# Side-chain swaps in a nanobody designed against a TusA family sulfurtransferase

The target was a sulfurtransferase TusA family protein from Pseudoalteromonas.

Target sequence: MTELCSGPEPKSVHDLRGLTCPALFVQFKWRLKHHNYTLGRLKLLLNQAQDLTDITHYLDGVAVKYRIIELENGEMYLEIADV

Starting nanobody, numbered sequentially along the chain: EVQLVESGGGLVQAGGSLRLFCAASGFAFSLFLIAWLRQAPGKRREWVADIWPHGRTNYADSVKDRFTISRDNAKNTVSLQMNSLKPEDTAIYFCARPRELETNMDPGNVDIYAYWGQGTQVTVSS

Structure prediction before any mutation:
Amino acid sequence: MTELCSGPEPKSVHDLRGLTCPALFVQFKWRLKHHNYTLGRLKLLLNQAQDLTDITHYLDGVAVKYRIIELENGEMYLEIADV
Amino acid sequence: EVQLVESGGGLVQAGGSLRLFCAASGFAFSLFLIAWLRQAPGKRREWVADIWPHGRTNYADSVKDRFTISRDNAKNTVSLQMNSLKPEDTAIYFCARPRELETNMDPGNVDIYAYWGQGTQVTVSS
Repeated sequence: MTELCSGPEPKSVHDLRGLTCPALFVQFKWRLKHHNYTLGRLKLLLNQAQDLTDITHYLDGVAVKYRIIELENGEMYLEIADV
Repeated sequence: EVQLVESGGGLVQAGGSLRLFCAASGFAFSLFLIAWLRQAPGKRREWVADIWPHGRTNYADSVKDRFTISRDNAKNTVSLQMNSLKPEDTAIYFCARPRELETNMDPGNVDIYAYWGQGTQVTVSS
């Protein structure tokens, strides 16, 4: 029986701070589509200074449930449990 | 720090109109639900209306068709247009924000609101 490589577990948390459109939206969509939701929520680390309007509008338009959790220093998670 | 500051309250005759404003700062305003709640003398706070990031609105049955909630994300403000006011609308009006945004939260549940303004008095005389 062959197991996967012994490297780190697949990530559920991805740091998108500092990105702007179009790179921010491209990374968001890629992570949304390719995350393995059986491993837990997708968590995207963002900063309140970033413009997230296109992201939240997209999620609302495709009826994906999400949660926004504020952290310290203007940081926040955008969390998605399934798609 | 999250701040919410209400304004626009006052004394008005029954049947009149008022417009309340809530100025928000210290958070990513466009990403959060904002609600208006009110507290009449001797009563518990009750939910009045709410507005979601992309414009979805809900109203308590007692104010439906008389009150309109709106938001201006460019100015970080929420307003409550109150028409056909009745003496039973007399209360301190608060704007409030939940601790988190969660797409299936119940805005009518007063317990979800973690950040509150100081309130503005609305008095409707008969």

All structures and effects on binding came from a prediction model and are presumably reasonable estimates, but none was measured.

## 1. S30Y

Ser30, in the binder's CDR1, had no consistent contact with the target. With tyrosine in its place, predicted binding was greatly improved, and the swap was carried forward. Tyr30 hydrogen-bonded to the backbone of target Gln50 and Leu52, probably because its long side chain delivered a hydroxyl to a loop that serine could not reach.

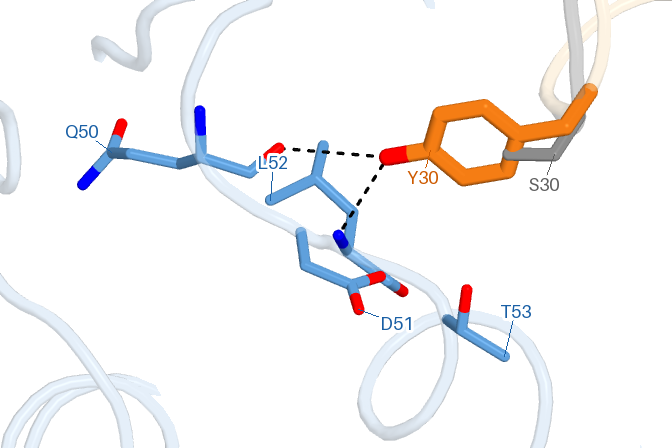
S30Y beside target Gln50, Asp51, Leu52 and Thr53, with the old side chain in gray, the new one in orange and target residues in blue. Dashes in these pictures mark polar contacts in a single prediction; the text goes by what most predictions agree on, which may be fewer bonds.

## 2. T103L

In CDR3, Thr103 lay against target Tyr66 and hydrogen-bonded to that residue's backbone through both its own backbone and its side chain. Leucine was computed to be highly unfavorable and was not kept. The variant could not be placed on the target with confidence, so its contacts were unknown, but loss of the threonine hydroxyl may have contributed.

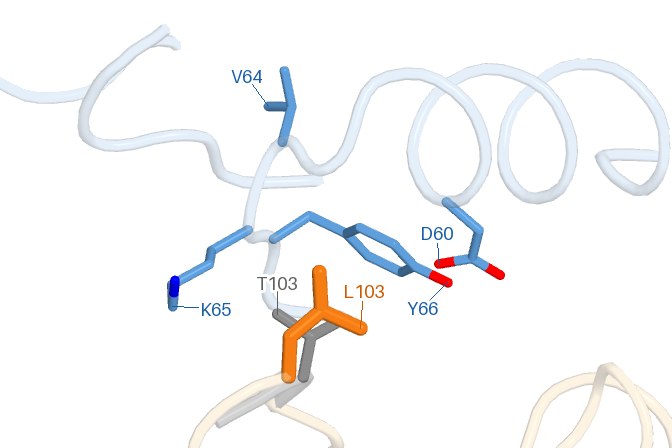
T103L, overlaid on the earlier design's pose, with target Asp60, Val64, Lys65 and Tyr66.

## 3. H54I

His54 of CDR2 met a target helix, forming hydrogen bonds with Thr56 and Asp60 and resting against Thr56 and His57. The isoleucine design was expected to be a weaker binder, so histidine stayed. Ile54 merely touched target Asp60, which suggested that this polar surface needed a hydrogen-bonding partner.

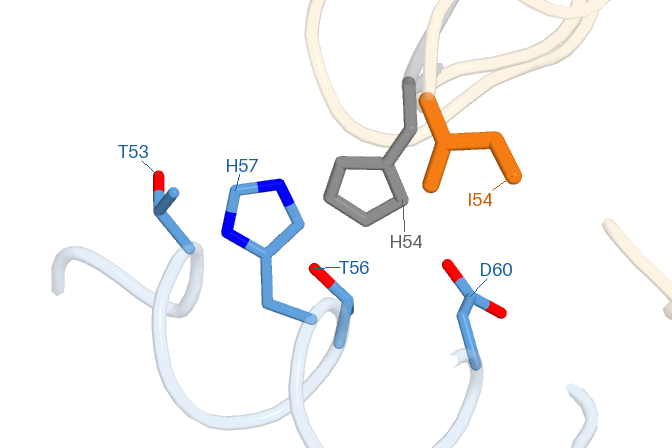
H54I with target Thr53, Thr56, His57 and Asp60.

## 4. L101F

Leu101 in CDR3 sat against target Tyr66 and Ile68 and shared a backbone hydrogen bond with Ile68. Phenylalanine was predicted to be beneficial and joined Tyr30 in the best design so far. It preserved these contacts, while target Ile68 exchanged binder Leu31 for Phe32 as a neighbor and binder Thr103 gained contact with target Lys65. The larger ring probably covered the hydrophobic patch more fully.

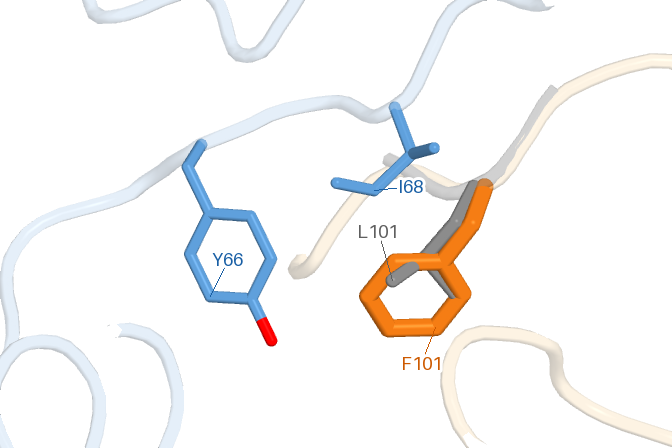
L101F with target Tyr66 and Ile68.

## 5. E100H

Glu100, also in CDR3, leaned on Ile69 in a target strand. The histidine design was expected to be a stronger binder and became the best design so far. His100 touched the same residue, so the contacts did not explain the gain. A ring may have suited isoleucine better, or removing a negative charge near target Glu70 may have helped.

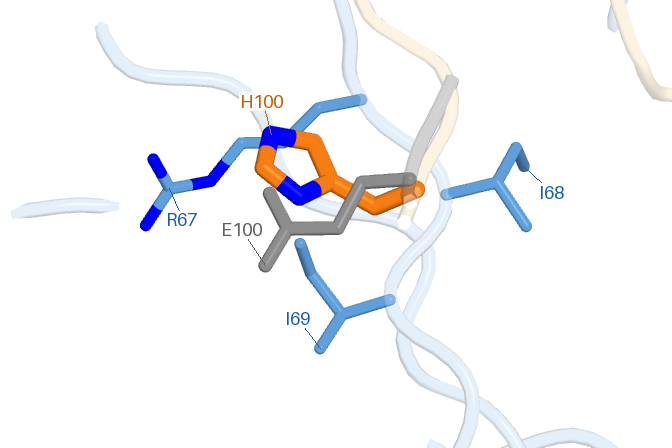
E100H with target Arg67, Ile68 and Ile69.

## 6. E102D

The binder's Glu102 lay along target Arg67 and formed a salt bridge with it. Shortening it to aspartate left predicted binding essentially unchanged, and glutamate was retained. Asp102 still touched Arg67 without the salt bridge, and binder Asn104 picked up a contact with target Lys65. Either the bridge contributed little or the new contact offset its loss.

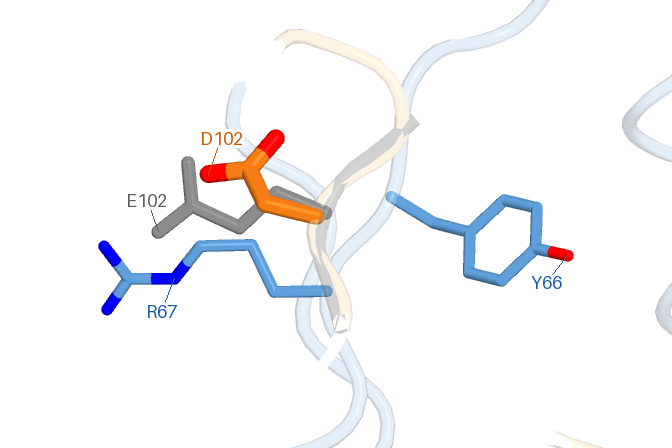
E102D with target Tyr66 and Arg67.

## 7. T103Y

In the best design so far, Thr103 touched target Lys65 and Tyr66 and hydrogen-bonded to the Tyr66 backbone. Tyrosine reduced predicted binding and was set aside. It stayed against both residues and formed a hydrogen bond with target Asp60, but this apparently did not make up for losing the bonds to Tyr66.

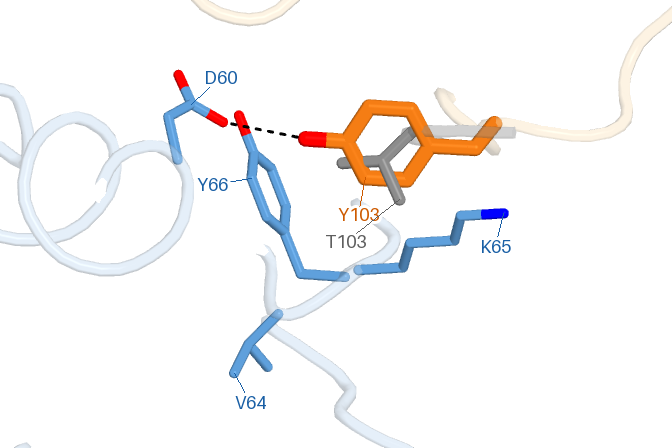
T103Y with target Asp60, Val64, Lys65 and Tyr66.

## 8. H100Y

The binder's His100 rested on target Ile69. A swap to tyrosine was predicted to be neutral, so histidine remained. Tyr100 made the same contact, suggesting that the advantage over glutamate came from something both residues offered, such as an aromatic ring or the absence of negative charge.

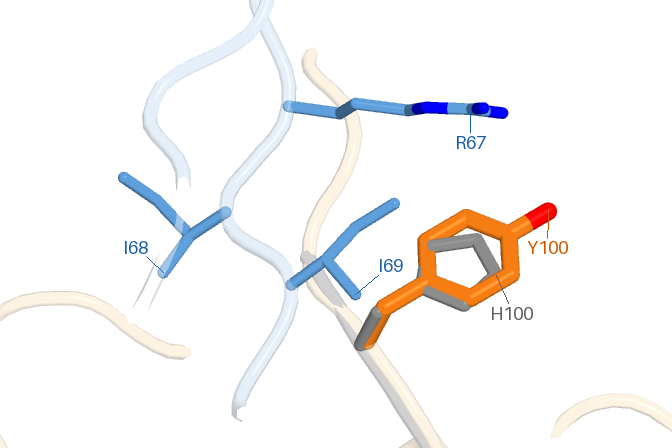
H100Y with target Arg67, Ile68 and Ile69.

## 9. Y30W

Tyr30 linked CDR1 to the backbone of target Gln50 and Leu52 through hydrogen bonds. With tryptophan there, the design was expected to be a much weaker binder and was dropped. Trp30 lost those bonds and only grazed target Gln48. Aromatic bulk apparently could not replace a well-placed hydroxyl.

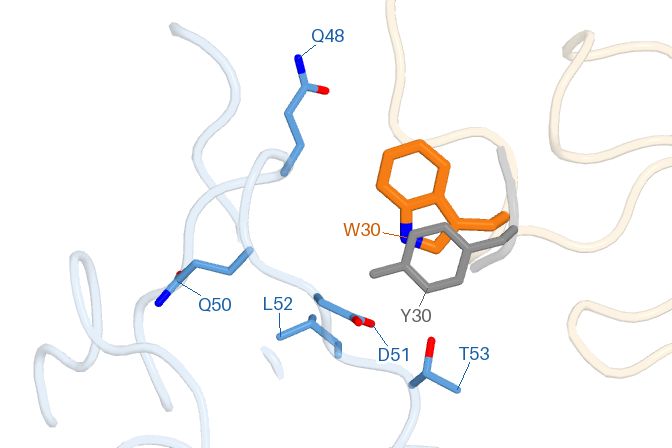
Y30W with target Gln48, Gln50, Asp51, Leu52 and Thr53.

## 10. T103V

Valine replaced the similarly shaped binder Thr103, which contacted target Lys65 and Tyr66 and bonded to the latter's backbone. The swap was computed to be unfavorable and was not adopted. Val103 kept the packing and the bond between backbones, losing only the side-chain hydrogen bond. This pointed to the threonine hydroxyl as a useful part of the interface.

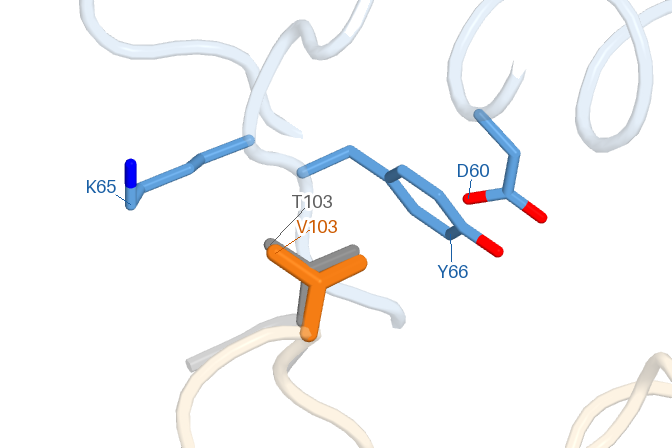
T103V with target Asp60, Lys65 and Tyr66.

## 11. A28S

Ala28 in CDR1 made only glancing contact with target Gln48. Predicted binding was about the same with serine, and alanine was kept. Ser28 brushed target Gln48 and Met76 without forming a hydrogen bond, so the position was probably too peripheral for so small a change to matter.

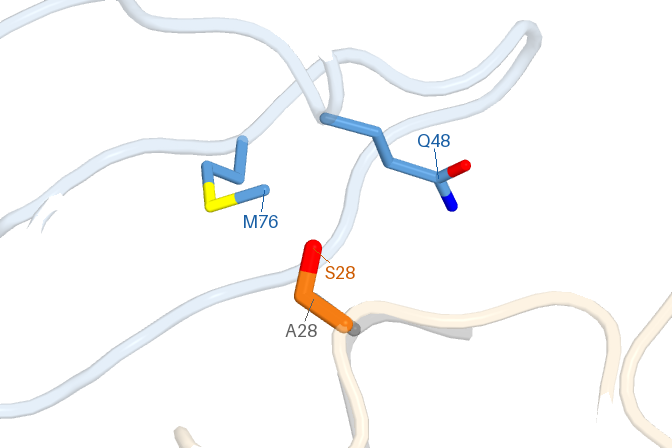
A28S with target Gln48 and Met76.

## 12. F101G

The binder's Phe101 covered target Tyr66 and Ile68, with its backbone bonded to that of Ile68. Glycine was predicted to be strongly deleterious and was rejected. The backbone bond survived, but the side-chain packing disappeared, and target Lys65 contacted binder Asn104 instead of Thr103. Lost hydrophobic contact was the likely cause, perhaps compounded by a more flexible loop.

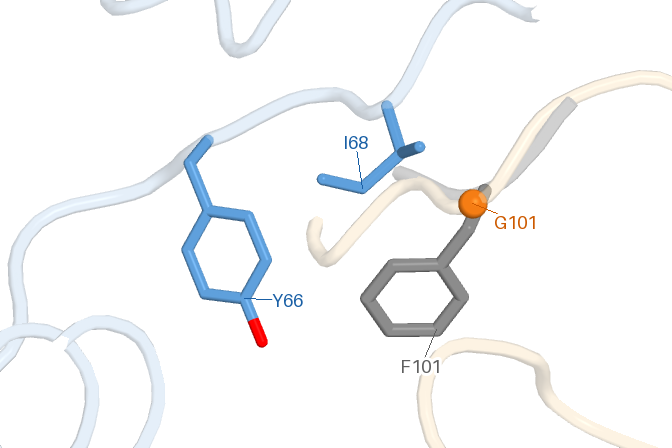
F101G with target Tyr66 and Ile68.

## 13. R99K

Arg99 in CDR3 had only marginal contact with target Glu70. Lysine was computed to be neutral and was not carried forward. Lys99 was just as loosely associated with Glu70, as might be expected for a swap that preserved charge at the edge of the interface.

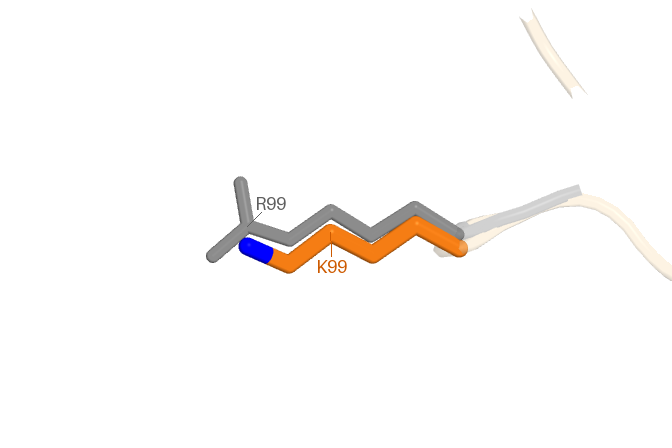
R99K, with no target residue near enough to be drawn.

## 14. R97D

Arg97 of CDR3 formed a salt bridge with target Glu70. Predicted binding was sharply reduced by aspartate, and arginine stayed. Asp97 had no stable target contact, although new hydrogen bonds joined the backbone of binder Ala28 to target Glu70, and binder His54 to the backbone of target His57. These seemingly could not offset the broken bridge and possible repulsion between the two acids.

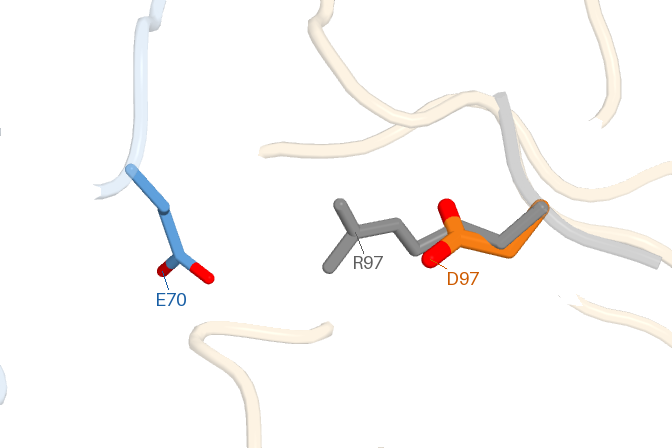
R97D with target Glu70.

## 15. F101E

Glutamate took the place of binder Phe101, whose ring lay against target Tyr66 and Ile68. This design was expected to be a far weaker binder and was discarded. Glu101 kept the backbone bond and contact with Ile68 but lost Tyr66, and binder Phe32 also parted from Ile68. A charged side chain was probably a poor match for this hydrophobic patch.

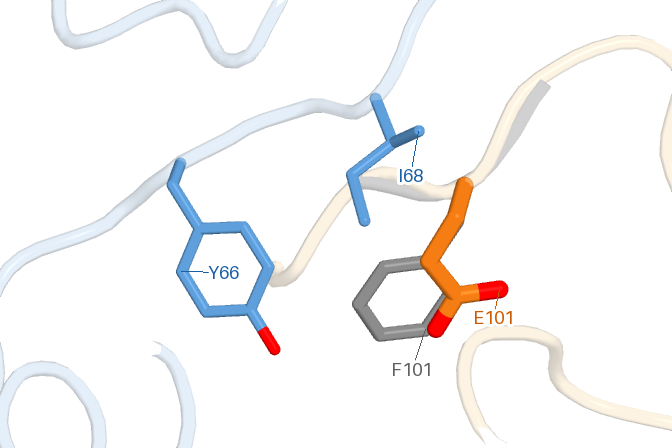
F101E with target Tyr66 and Ile68.

## 16. Y30V

The binder's Tyr30, hydrogen-bonded to the target backbone at Gln50 and Leu52, was swapped for valine. The change was predicted to be deleterious, and tyrosine was retained. Val30 made no lasting target contact, presumably lacking both the reach and the hydroxyl, though binder His54 gained a bond to the backbone of target His57. The contacts did not clearly explain why valine cost less than tryptophan.

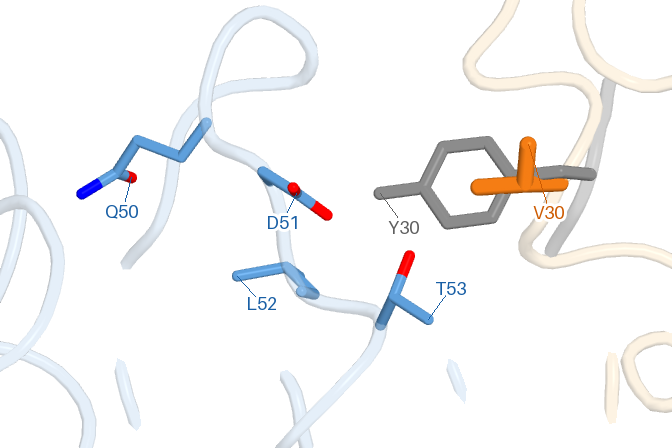
Y30V with target Gln50, Asp51, Leu52 and Thr53.

## 17. F32G

Phe32 in CDR1 pressed against Ile68 and Glu70 of the target strand. Replacing it with glycine was computed to be unfavorable, so phenylalanine remained. Gly32 had no consistent contact with the target, suggesting that the ring had supplied useful packing alongside CDR3.

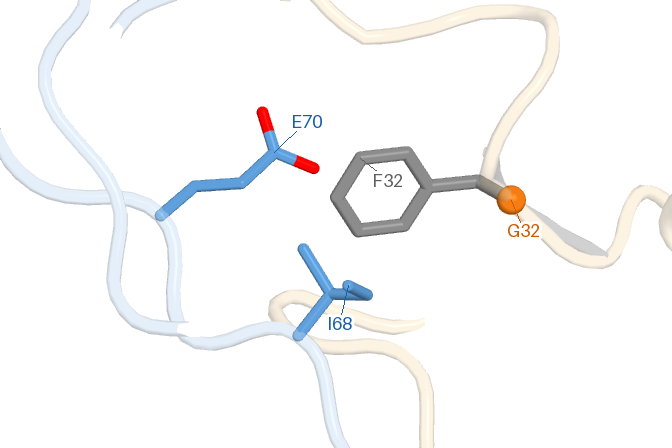
F32G with target Ile68 and Glu70.

## 18. R97M

Methionine replaced binder Arg97, the salt-bridge partner of target Glu70. Predicted binding was reduced, and the swap was not kept. Met97 did not engage the target steadily and binder Phe32 lost contact with Glu70, while binder Phe27 settled against target Gln48, Glu70 and Gly74. The penalty was milder than with aspartate, consistent with removal of the positive charge costing less than its reversal.

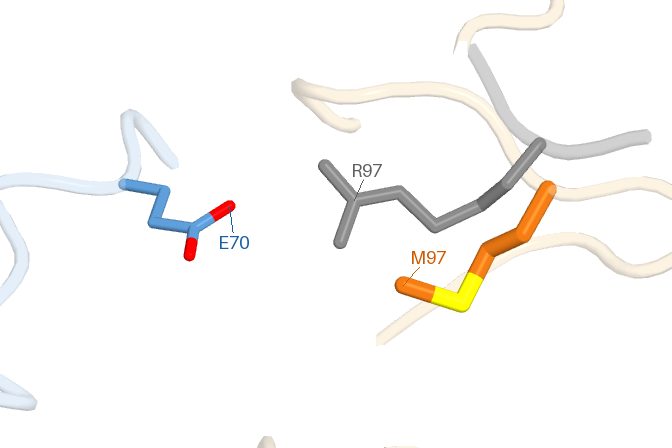
R97M with target Glu70.

## 19. F101S

Serine was substituted for binder Phe101, which spanned target Tyr66 and Ile68. The result was computed to be very unfavorable, and phenylalanine stayed. Ser101 held the backbone bond and contact with Ile68 but no longer reached Tyr66. Binder Leu31 replaced Phe32 against Ile68, and binder His100 gained contact with target Arg67. As with glycine and glutamate, the loss of hydrophobic cover over Tyr66 was a likely cause.

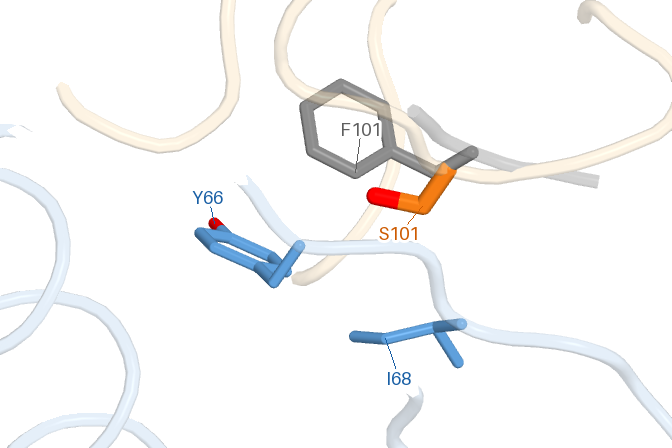
F101S with target Tyr66 and Ile68.

## The best design and what the target wants from a binder

The best design overall carried S30Y+E100H+L101F. It was expected to be a much stronger binder than the starting nanobody, and its interface was predicted with confidence.

Final sequence: EVQLVESGGGLVQAGGSLRLFCAASGFAFYLFLIAWLRQAPGKRREWVADIWPHGRTNYADSVKDRFTISRDNAKNTVSLQMNSLKPEDTAIYFCARPRHFETNMDPGNVDIYAYWGQGTQVTVSS

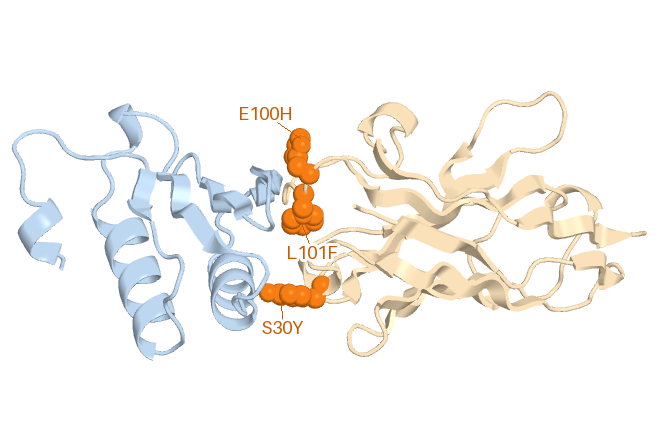
The whole final complex, with the target in pale blue, the binder in pale orange and the side chains changed by S30Y+E100H+L101F as orange spheres.

The predictions favored a CDR3 that ran along target residues Lys65 to Glu70, held by backbone hydrogen bonds from binder positions 101 and 103. Position 101 needed a large hydrophobic side chain over target Tyr66 and Ile68, with phenylalanine preferred to leucine. Position 103 did best with threonine, whose hydroxyl bonded to the target backbone, and position 97 with arginine opposite target Glu70. At position 100, histidine was preferred to glutamate, and tyrosine served about equally well.

In the other binder loops, the predictions favored tyrosine at 30 to reach the backbone of target Gln50 and Leu52, a phenylalanine ring at 32 against the strand, and a hydrogen-bonding histidine at 54 against the helix. Conservative swaps at binder positions 28, 99 and 102 made little difference.

The swaps most to be avoided, given their large predicted costs, were small or acidic residues at 101, a reversed charge at 97, tryptophan at 30 and leucine at 103. Nonpolar replacements for the polar contacts at 30, 54, 97 and 103 were all computed to be unfavorable.